Nanobody recognition of the quinol monooxygenase YgiN

The target is quinol monooxygenase YgiN from Microbacterium sp. SLBN-154.

Target sequence: MGEIHLAGELECATEEEAQVVRLLLPEHLRLTRAEVGCVSFEVVATDNPRIWSVEERFADQAVFESHQRRVASSEWGRATAGITRRYSVTGLAG

Starting nanobody, numbered sequentially along the chain: EVQLVESGGGLVQAGGSLGLSCSASGLIFSIFRMGWYRQAPGKQREFVARIYIDGIIFYADTVKGRFTISRDNAKNTVYLQMNSLKPEDTAVYYCSSRDLDGNDYWGQGTLVTVSS

Predicted complex (target, then binder):
Amino acid sequence: MGEIHLAGELECATEEEAQVVRLLLPEHLRLTRAEVGCVSFEVVATDNPRIWSVEERFADQAVFESHQRRVASSEWGRATAGITRRYSVTGLAG
Amino acid sequence: EVQLVESGGGLVQAGGSLGLSCSASGLIFSIFRMGWYRQAPGKQREFVARIYIDGIIFYADTVKGRFTISRDNAKNTVYLQMNSLKPEDTAVYYCSSRDLDGNDYWGQGTLVTVSS
Repeated sequence: MGEIHLAGELECATEEEAQVVRLLLPEHLRLTRAEVGCVSFEVVATDNPRIWSVEERFADQAVFESHQRRVASSEWGRATAGITRRYSVTGLAG
Repeated sequence: EVQLVESGGGLVQAGGSLGLSCSASGLIFSIFRMGWYRQAPGKQREFVARIYIDGIIFYADTVKGRFTISRDNAKNTVYLQMNSLKPEDTAVYYCSSRDLDGNDYWGQGTLVTVSS
């Protein structure tokens, strides 16, 4: 299987982190869903106002890594870099 | 020029533990992933573990639960903690990195020997 599946939680430690997520998430979703090879990309608020459920699917490892590079240079990536991510991933290879 | 230097290899008994480290120097603020590969004599180099700049981690099935990868972005250093070592873990372990432009860098390797 070449498809990449990532699932987990984005867990903010402070309200300031959560406000950054709320502010920047809409554009992050729009840009990611527009990427070639993005199969699905969901980041959904949970009952805990500081925790988002994350589920991502990308067509292959090259697409996933291209997404990771764009995010690393984006406003979203810079502003959320310190926020805890509790993710699992399948489909990656060496 | 980016240089990767591994350390921590050696001889250890089966069931034992060993920690490896790899330091990157040069123009390293653009490195987006770091990882470990290994090569046993007469075999192909195989993937062990990878960690991305945002903390996403991936392990080979053969080491999952026994090895832990981590990184210190301030020091541009990646670590591999190896527990419950088996003779089949014997190999030269190589540090690798990939920058934001997609360029790959490799270290010289460090030998890990696990005796039964």

All structures and effects described here come from computer prediction, and none has been measured in a laboratory.

The first mutant changes Ile53 to Val in the binder's CDR2, where isoleucine grazes target Ala72. Predicted binding is essentially unchanged, and the starting design is retained. Valine lightly touches target Gln68 and Ala72. Elsewhere, binder Ile31, Tyr52 and Ile56 gain contacts while binder Phe32 leaves target Glu65 and Arg69, so gains and losses may cancel.

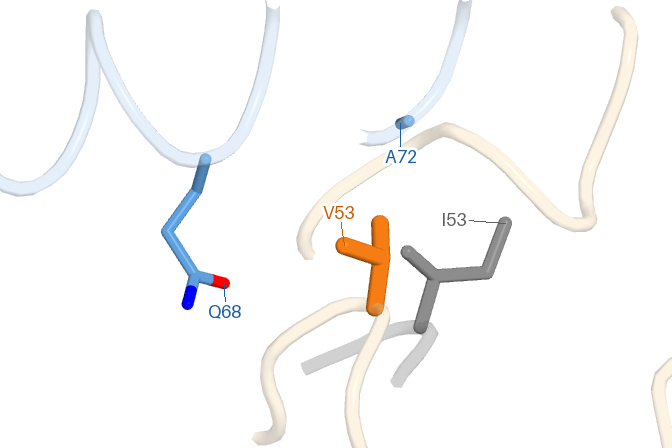
Ile53 to Val near target Gln68 and Ala72, with the old side chain in gray, the new one in orange and target residues in blue. Each close-up shows one of several predicted models, with close polar atoms joined by dashes; some don't hold up in repeat predictions, and the text doesn't count them.

Tyr52 to Lys replaces a CDR2 ring that lies against target Phe64 and Glu65 and hydrogen bonds to the latter. The mutant scores far below the starting design. No reliable pose emerges. Lysine could in principle pair with the glutamate, but a flexible, charged chain is probably a poor substitute for a ring beside phenylalanine.

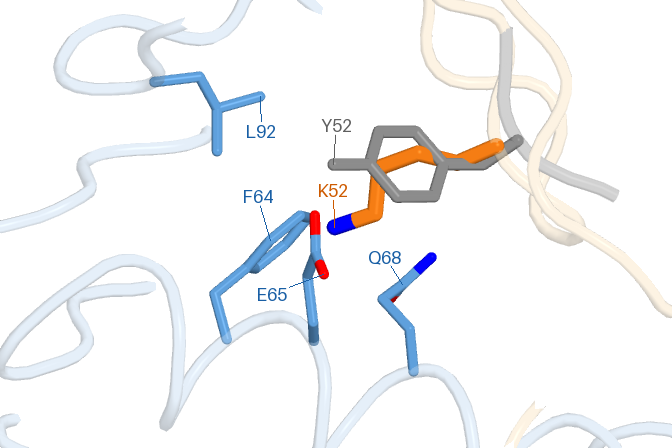
Tyr52 to Lys, overlaid on the earlier design's pose, with target Phe64, Glu65, Gln68 and Leu92.

Phe58 to Tyr adds a hydroxyl to a CDR2 side chain resting on target Val89, Leu92 and Ala93. This mutation is predicted to be deleterious. The complex cannot be modelled with confidence, but a polar group may be unwelcome on such a nonpolar patch.

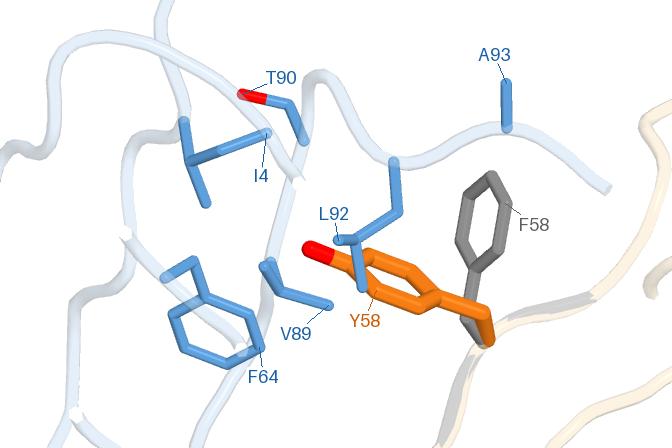
Phe58 to Tyr, overlaid on the earlier design's pose, with target residues including Val89, Leu92 and Ala93.

Ser30 to Asp places a negative charge in CDR1, at a position with no persistent target contact. The mutant outperforms the starting design in silico and becomes the best design so far. Aspartate makes no lasting contact either, so the contacts do not explain the gain.

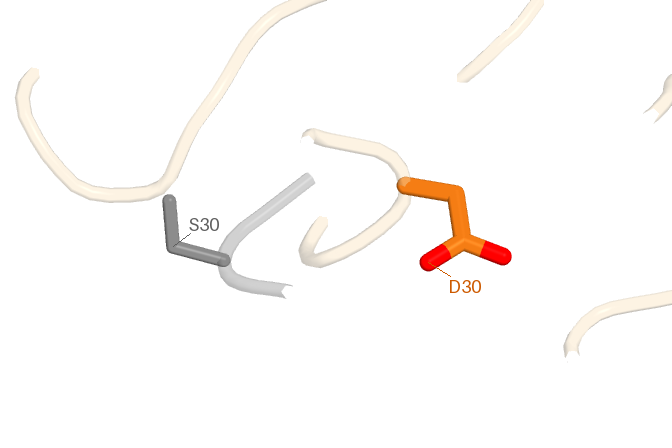
Ser30 to Asp, with the old binder overlaid on the new pose and no target residue close enough to draw.

With Asp30 in place, Asp54 to Thr alters a CDR2 residue that hydrogen bonds to target Gln68 and touches target Arg85. Predicted binding is stronger, and the mutation is carried forward. Threonine keeps the hydrogen bond and trades Arg85 for packing against the target's helical Gln68, Val71 and Ala72. Its hydroxyl and methyl groups seem suited to this partly polar surface. Binder Tyr37 and Ile56 also reach target Gly94 and Phe64, respectively, although binder Arg98 now sits near the similarly charged target Arg69.

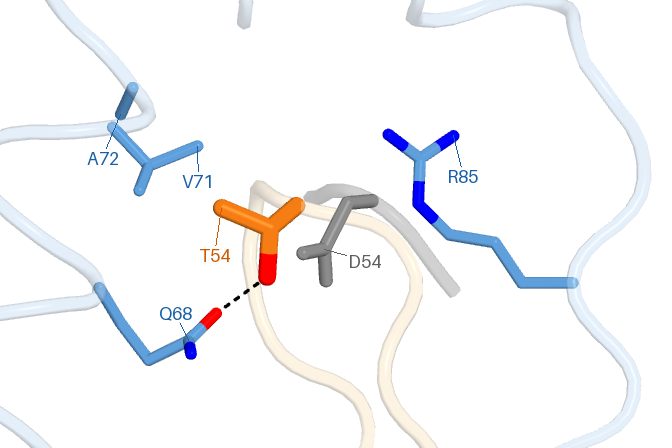
Asp54 to Thr with target Gln68, Val71, Ala72 and Arg85.

Ile53 to Val is next made in the design carrying Asp30 and Thr54, where the binder's isoleucine rests against target Ala72. The mutant scores far below the best design so far. Valine still meets Ala72, but binder Phe32 loses its hold on target Glu65, Gln68 and Arg69, and new contacts from binder Tyr52 and Phe58 apparently fail to compensate. Isoleucine may help position the neighbouring loop. A mutation that is neutral in one background need not be neutral in another.

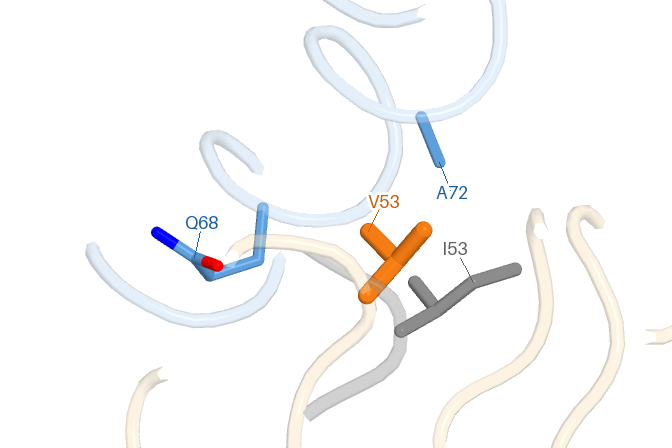
Ile53 to Val with target Gln68 and Ala72.

Arg33 to Lys exchanges one basic residue for another in CDR1, where arginine forms a salt bridge with target Glu65. The change is predicted to be beneficial, and the best design so far now carries Asp30, Lys33 and Thr54. Lysine preserves the bridge, binder Arg98 loses its own bridge to Glu65, and binder Phe58 gains contact with target Ala93. The smaller charged group may fit more easily around the glutamate.

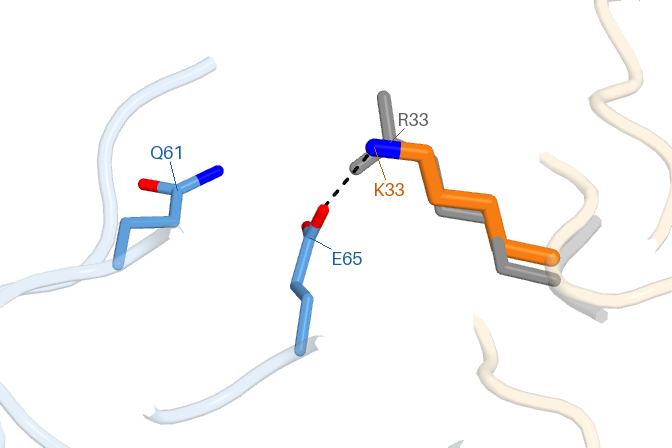
Arg33 to Lys with target Gln61 and Glu65.

Phe32 to Arg removes a CDR1 ring that lies across Glu65, Gln68 and Arg69 of the target helix. Predicted binding is much weaker. The mutant has no dependable pose; lost ring packing and repulsion from Arg69 are both plausible causes.

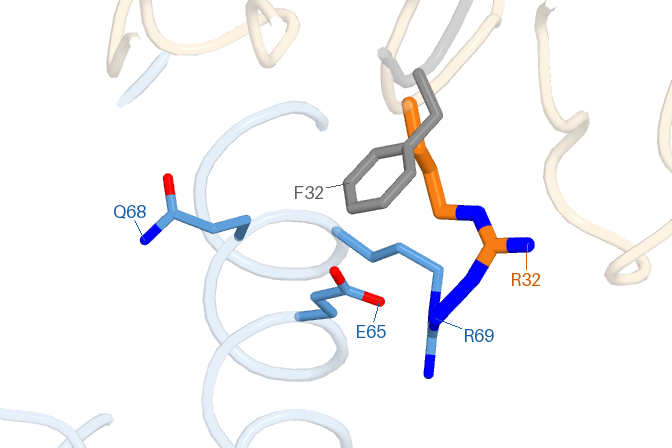
Phe32 to Arg with target Glu65, Gln68 and Arg69.

Phe32 to Gln puts a neutral amide against the same three target residues. This mutant underperforms the best design so far in silico. Glutamine touches only Arg69. Charge alone therefore seems insufficient to explain the preference here: even polar side chains have carbon stems against which a flat ring can pack.

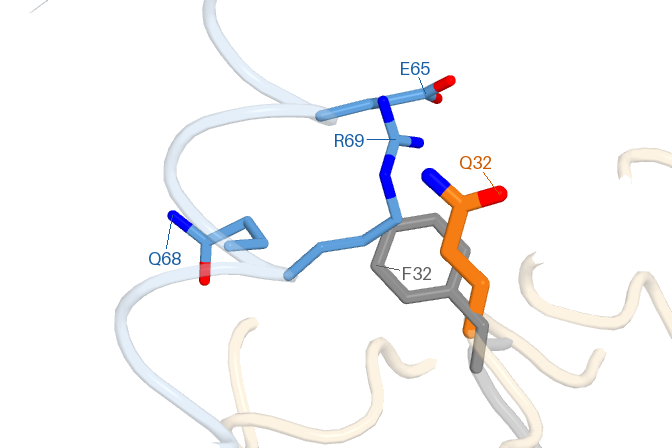
Phe32 to Gln with target Glu65, Gln68 and Arg69.

Tyr52 to His offers a smaller ring in place of the one that contacts target Phe64 and hydrogen bonds to target Glu65. The mutation is expected to hurt considerably. Its placement is too uncertain to assign contacts, but histidine may be too short and polar to serve both partners.

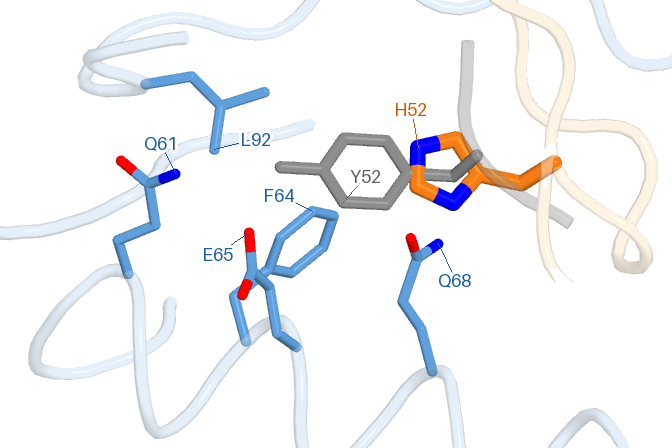
Tyr52 to His with target residues including Phe64 and Glu65.

Tyr52 to Lys is now made in the best design so far, whose tyrosine still engages target Phe64 and Glu65. Once again, predicted binding is far weaker. No convincing pose is found, suggesting that the three retained mutations have not relieved the dependence on tyrosine.

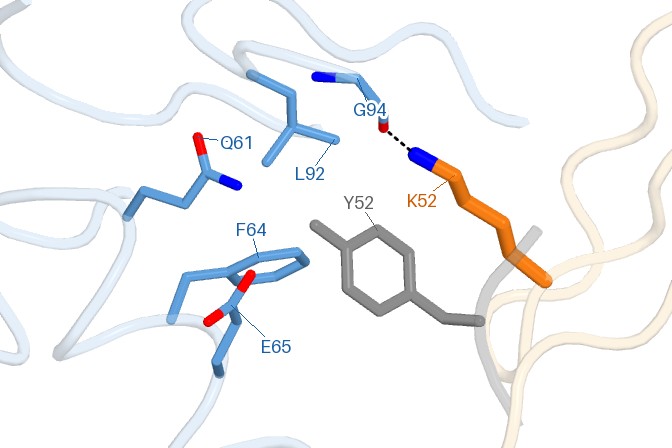
Tyr52 to Lys with target residues including Phe64, Glu65 and Leu92.

Thr54 to Phe introduces a large ring where the binder hydrogen bonds to target Gln68 and nestles against Val71. The mutant scores below the best design so far. Phenylalanine spreads over target Val71, Ala72, Gly77, Ala81 and Arg85, but the hydrogen bond disappears, as do the contacts of binder Ile53 with Ala72 and binder Tyr37 with target Gly94. Wider coverage apparently does not repay these losses.

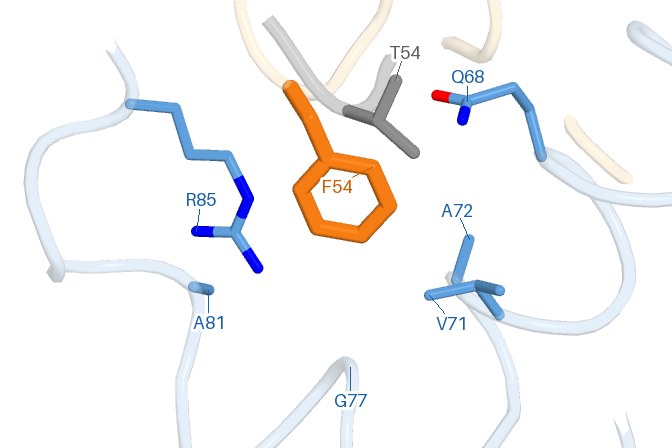
Thr54 to Phe with target Gln68, Val71, Ala72, Gly77, Ala81 and Arg85.

Tyr52 to Trp enlarges the binder ring that sits against target Phe64 and Glu65. It is predicted to be strongly deleterious. Yet tryptophan still hydrogen bonds to Glu65 and lies against target Phe64, Gln68 and Leu92. Only the packing on Glu65 is lost, which hardly explains so large an effect. Taken with lysine and histidine, this suggests a need for tyrosine's particular shape.

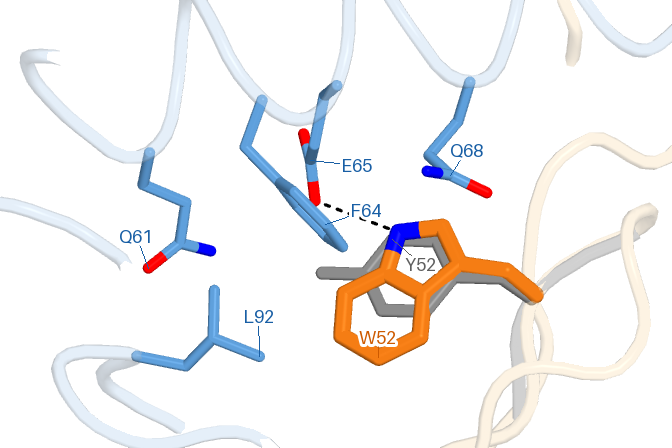
Tyr52 to Trp with target residues including Phe64, Glu65, Gln68 and Leu92.

Ile57 to Val shortens a CDR2 residue that only brushes target Val89. The mutation is predicted to be neutral and is not kept. Valine has no consistent target contact, so the original touch probably contributes little.

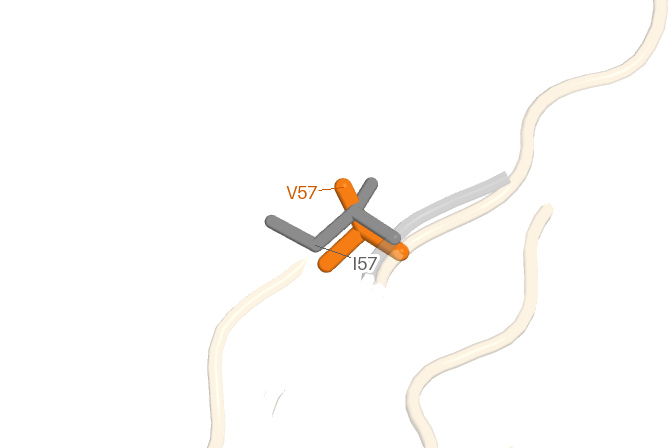
Ile57 to Val, with no target residue near enough to draw.

Ile56 to Thr puts a hydroxyl on a CDR2 residue that fits against target Leu6, Phe64 and Tyr87. The mutant badly underperforms in silico. Threonine hydrogen bonds to target Gln68 but gives up all three packing partners, likely a poor exchange in this hydrophobic site between strands and helix.

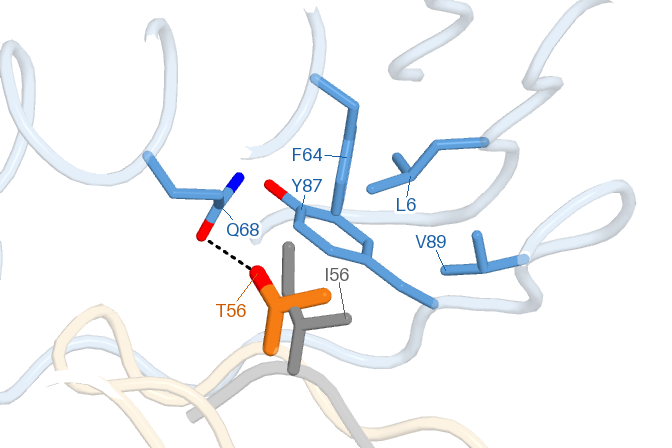
Ile56 to Thr with target Leu6, Phe64, Gln68, Tyr87 and Val89.

Ile56 to Leu moves the branch point of the side chain facing target Leu6, Phe64 and Tyr87. Predicted binding falls sharply. Leucine keeps those partners and adds target Val89, but binder Tyr52 loses contact with Phe64. Hydrophobicity is apparently not enough, and isoleucine's shape may be what lets both binder residues share that ring.

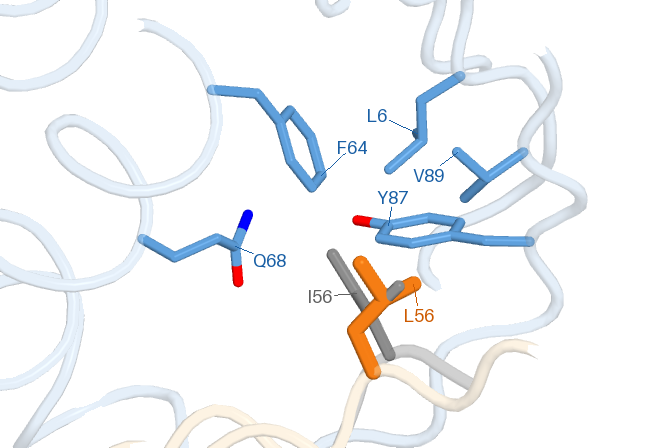
Ile56 to Leu with target Leu6, Phe64, Gln68, Tyr87 and Val89.

Phe58 to Ile substitutes a branched chain for the binder ring, which now covers Leu92 and Ala93 in the target's terminal loop. The result scores below the best design so far. Isoleucine touches target Val89 and Leu92 but misses Ala93, perhaps because it lacks the ring's reach.

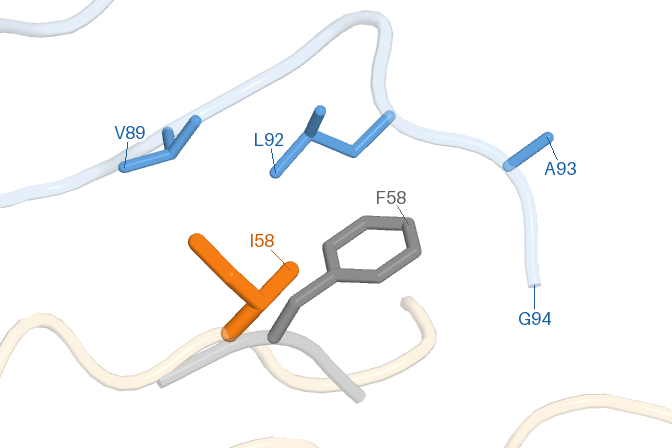
Phe58 to Ile with target Val89, Leu92, Ala93 and Gly94.

Phe58 to Val places a still smaller residue over target Leu92 and Ala93. This change is also expected to hurt. Valine reaches only Leu92, and binder Ile56 loses target Phe64. Together with tyrosine and isoleucine, it points to a preference for a broad, wholly nonpolar ring.

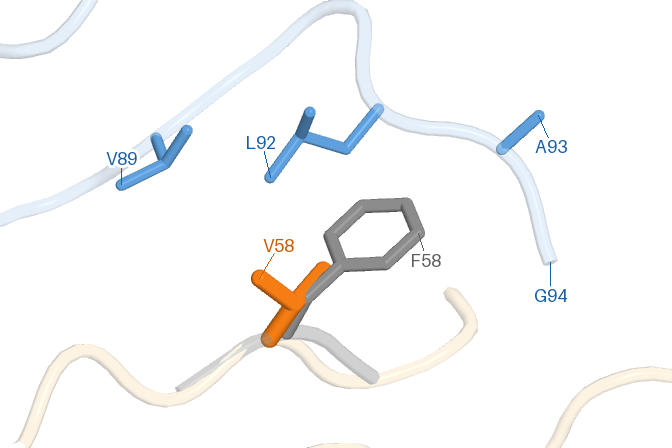
Phe58 to Val with target Val89, Leu92, Ala93 and Gly94.

The best design overall combines Ser30 to Asp, Arg33 to Lys and Asp54 to Thr. Its predicted binding is far stronger than that of the starting nanobody, and its interface is modelled with moderate confidence.

Final sequence: EVQLVESGGGLVQAGGSLGLSCSASGLIFDIFKMGWYRQAPGKQREFVARIYITGIIFYADTVKGRFTISRDNAKNTVYLQMNSLKPEDTAVYYCSSRDLDGNDYWGQGTLVTVSS

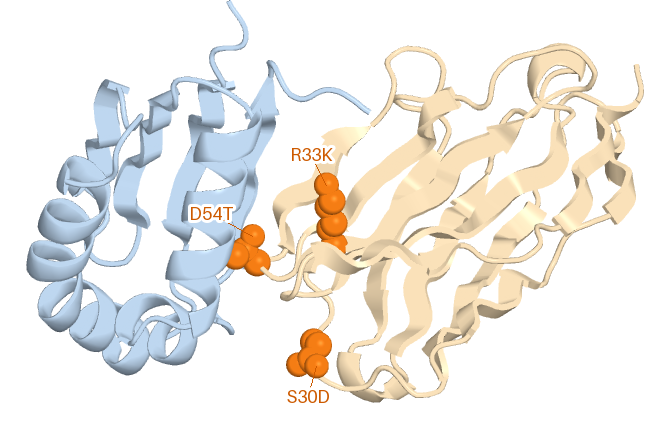
The final complex, with the target in pale blue, the binder in pale orange and side chains that differ from the start as orange spheres.

Against this target, the predictions favor closely fitted side chains, mostly in CDR2. Binder Tyr52 joins packing on target Phe64 with a hydrogen bond to Glu65, Ile56 fills the site formed by target Leu6, Phe64 and Tyr87, and Phe58 covers target Leu92 and Ala93. Along the target helix, they favor phenylalanine at binder position 32, lysine at 33 for the salt bridge to Glu65, isoleucine at 53 against Ala72, and a small hydrogen-bonding threonine at 54 beside Gln68. Binder Tyr37, Phe47 and Arg50 meet the target's terminal loop but remain untested. Aspartate is favored at binder position 30 without an evident contact, and position 57 tolerates valine.

The predictions argue against polar replacements at binder positions 32, 56 and 58, a bulky ring at 54, and shorter side chains at 58 or, in the improved design, at 53. Even conservative swaps at 52 and 56 are disfavored, although they can touch more of the target than the residues they replace.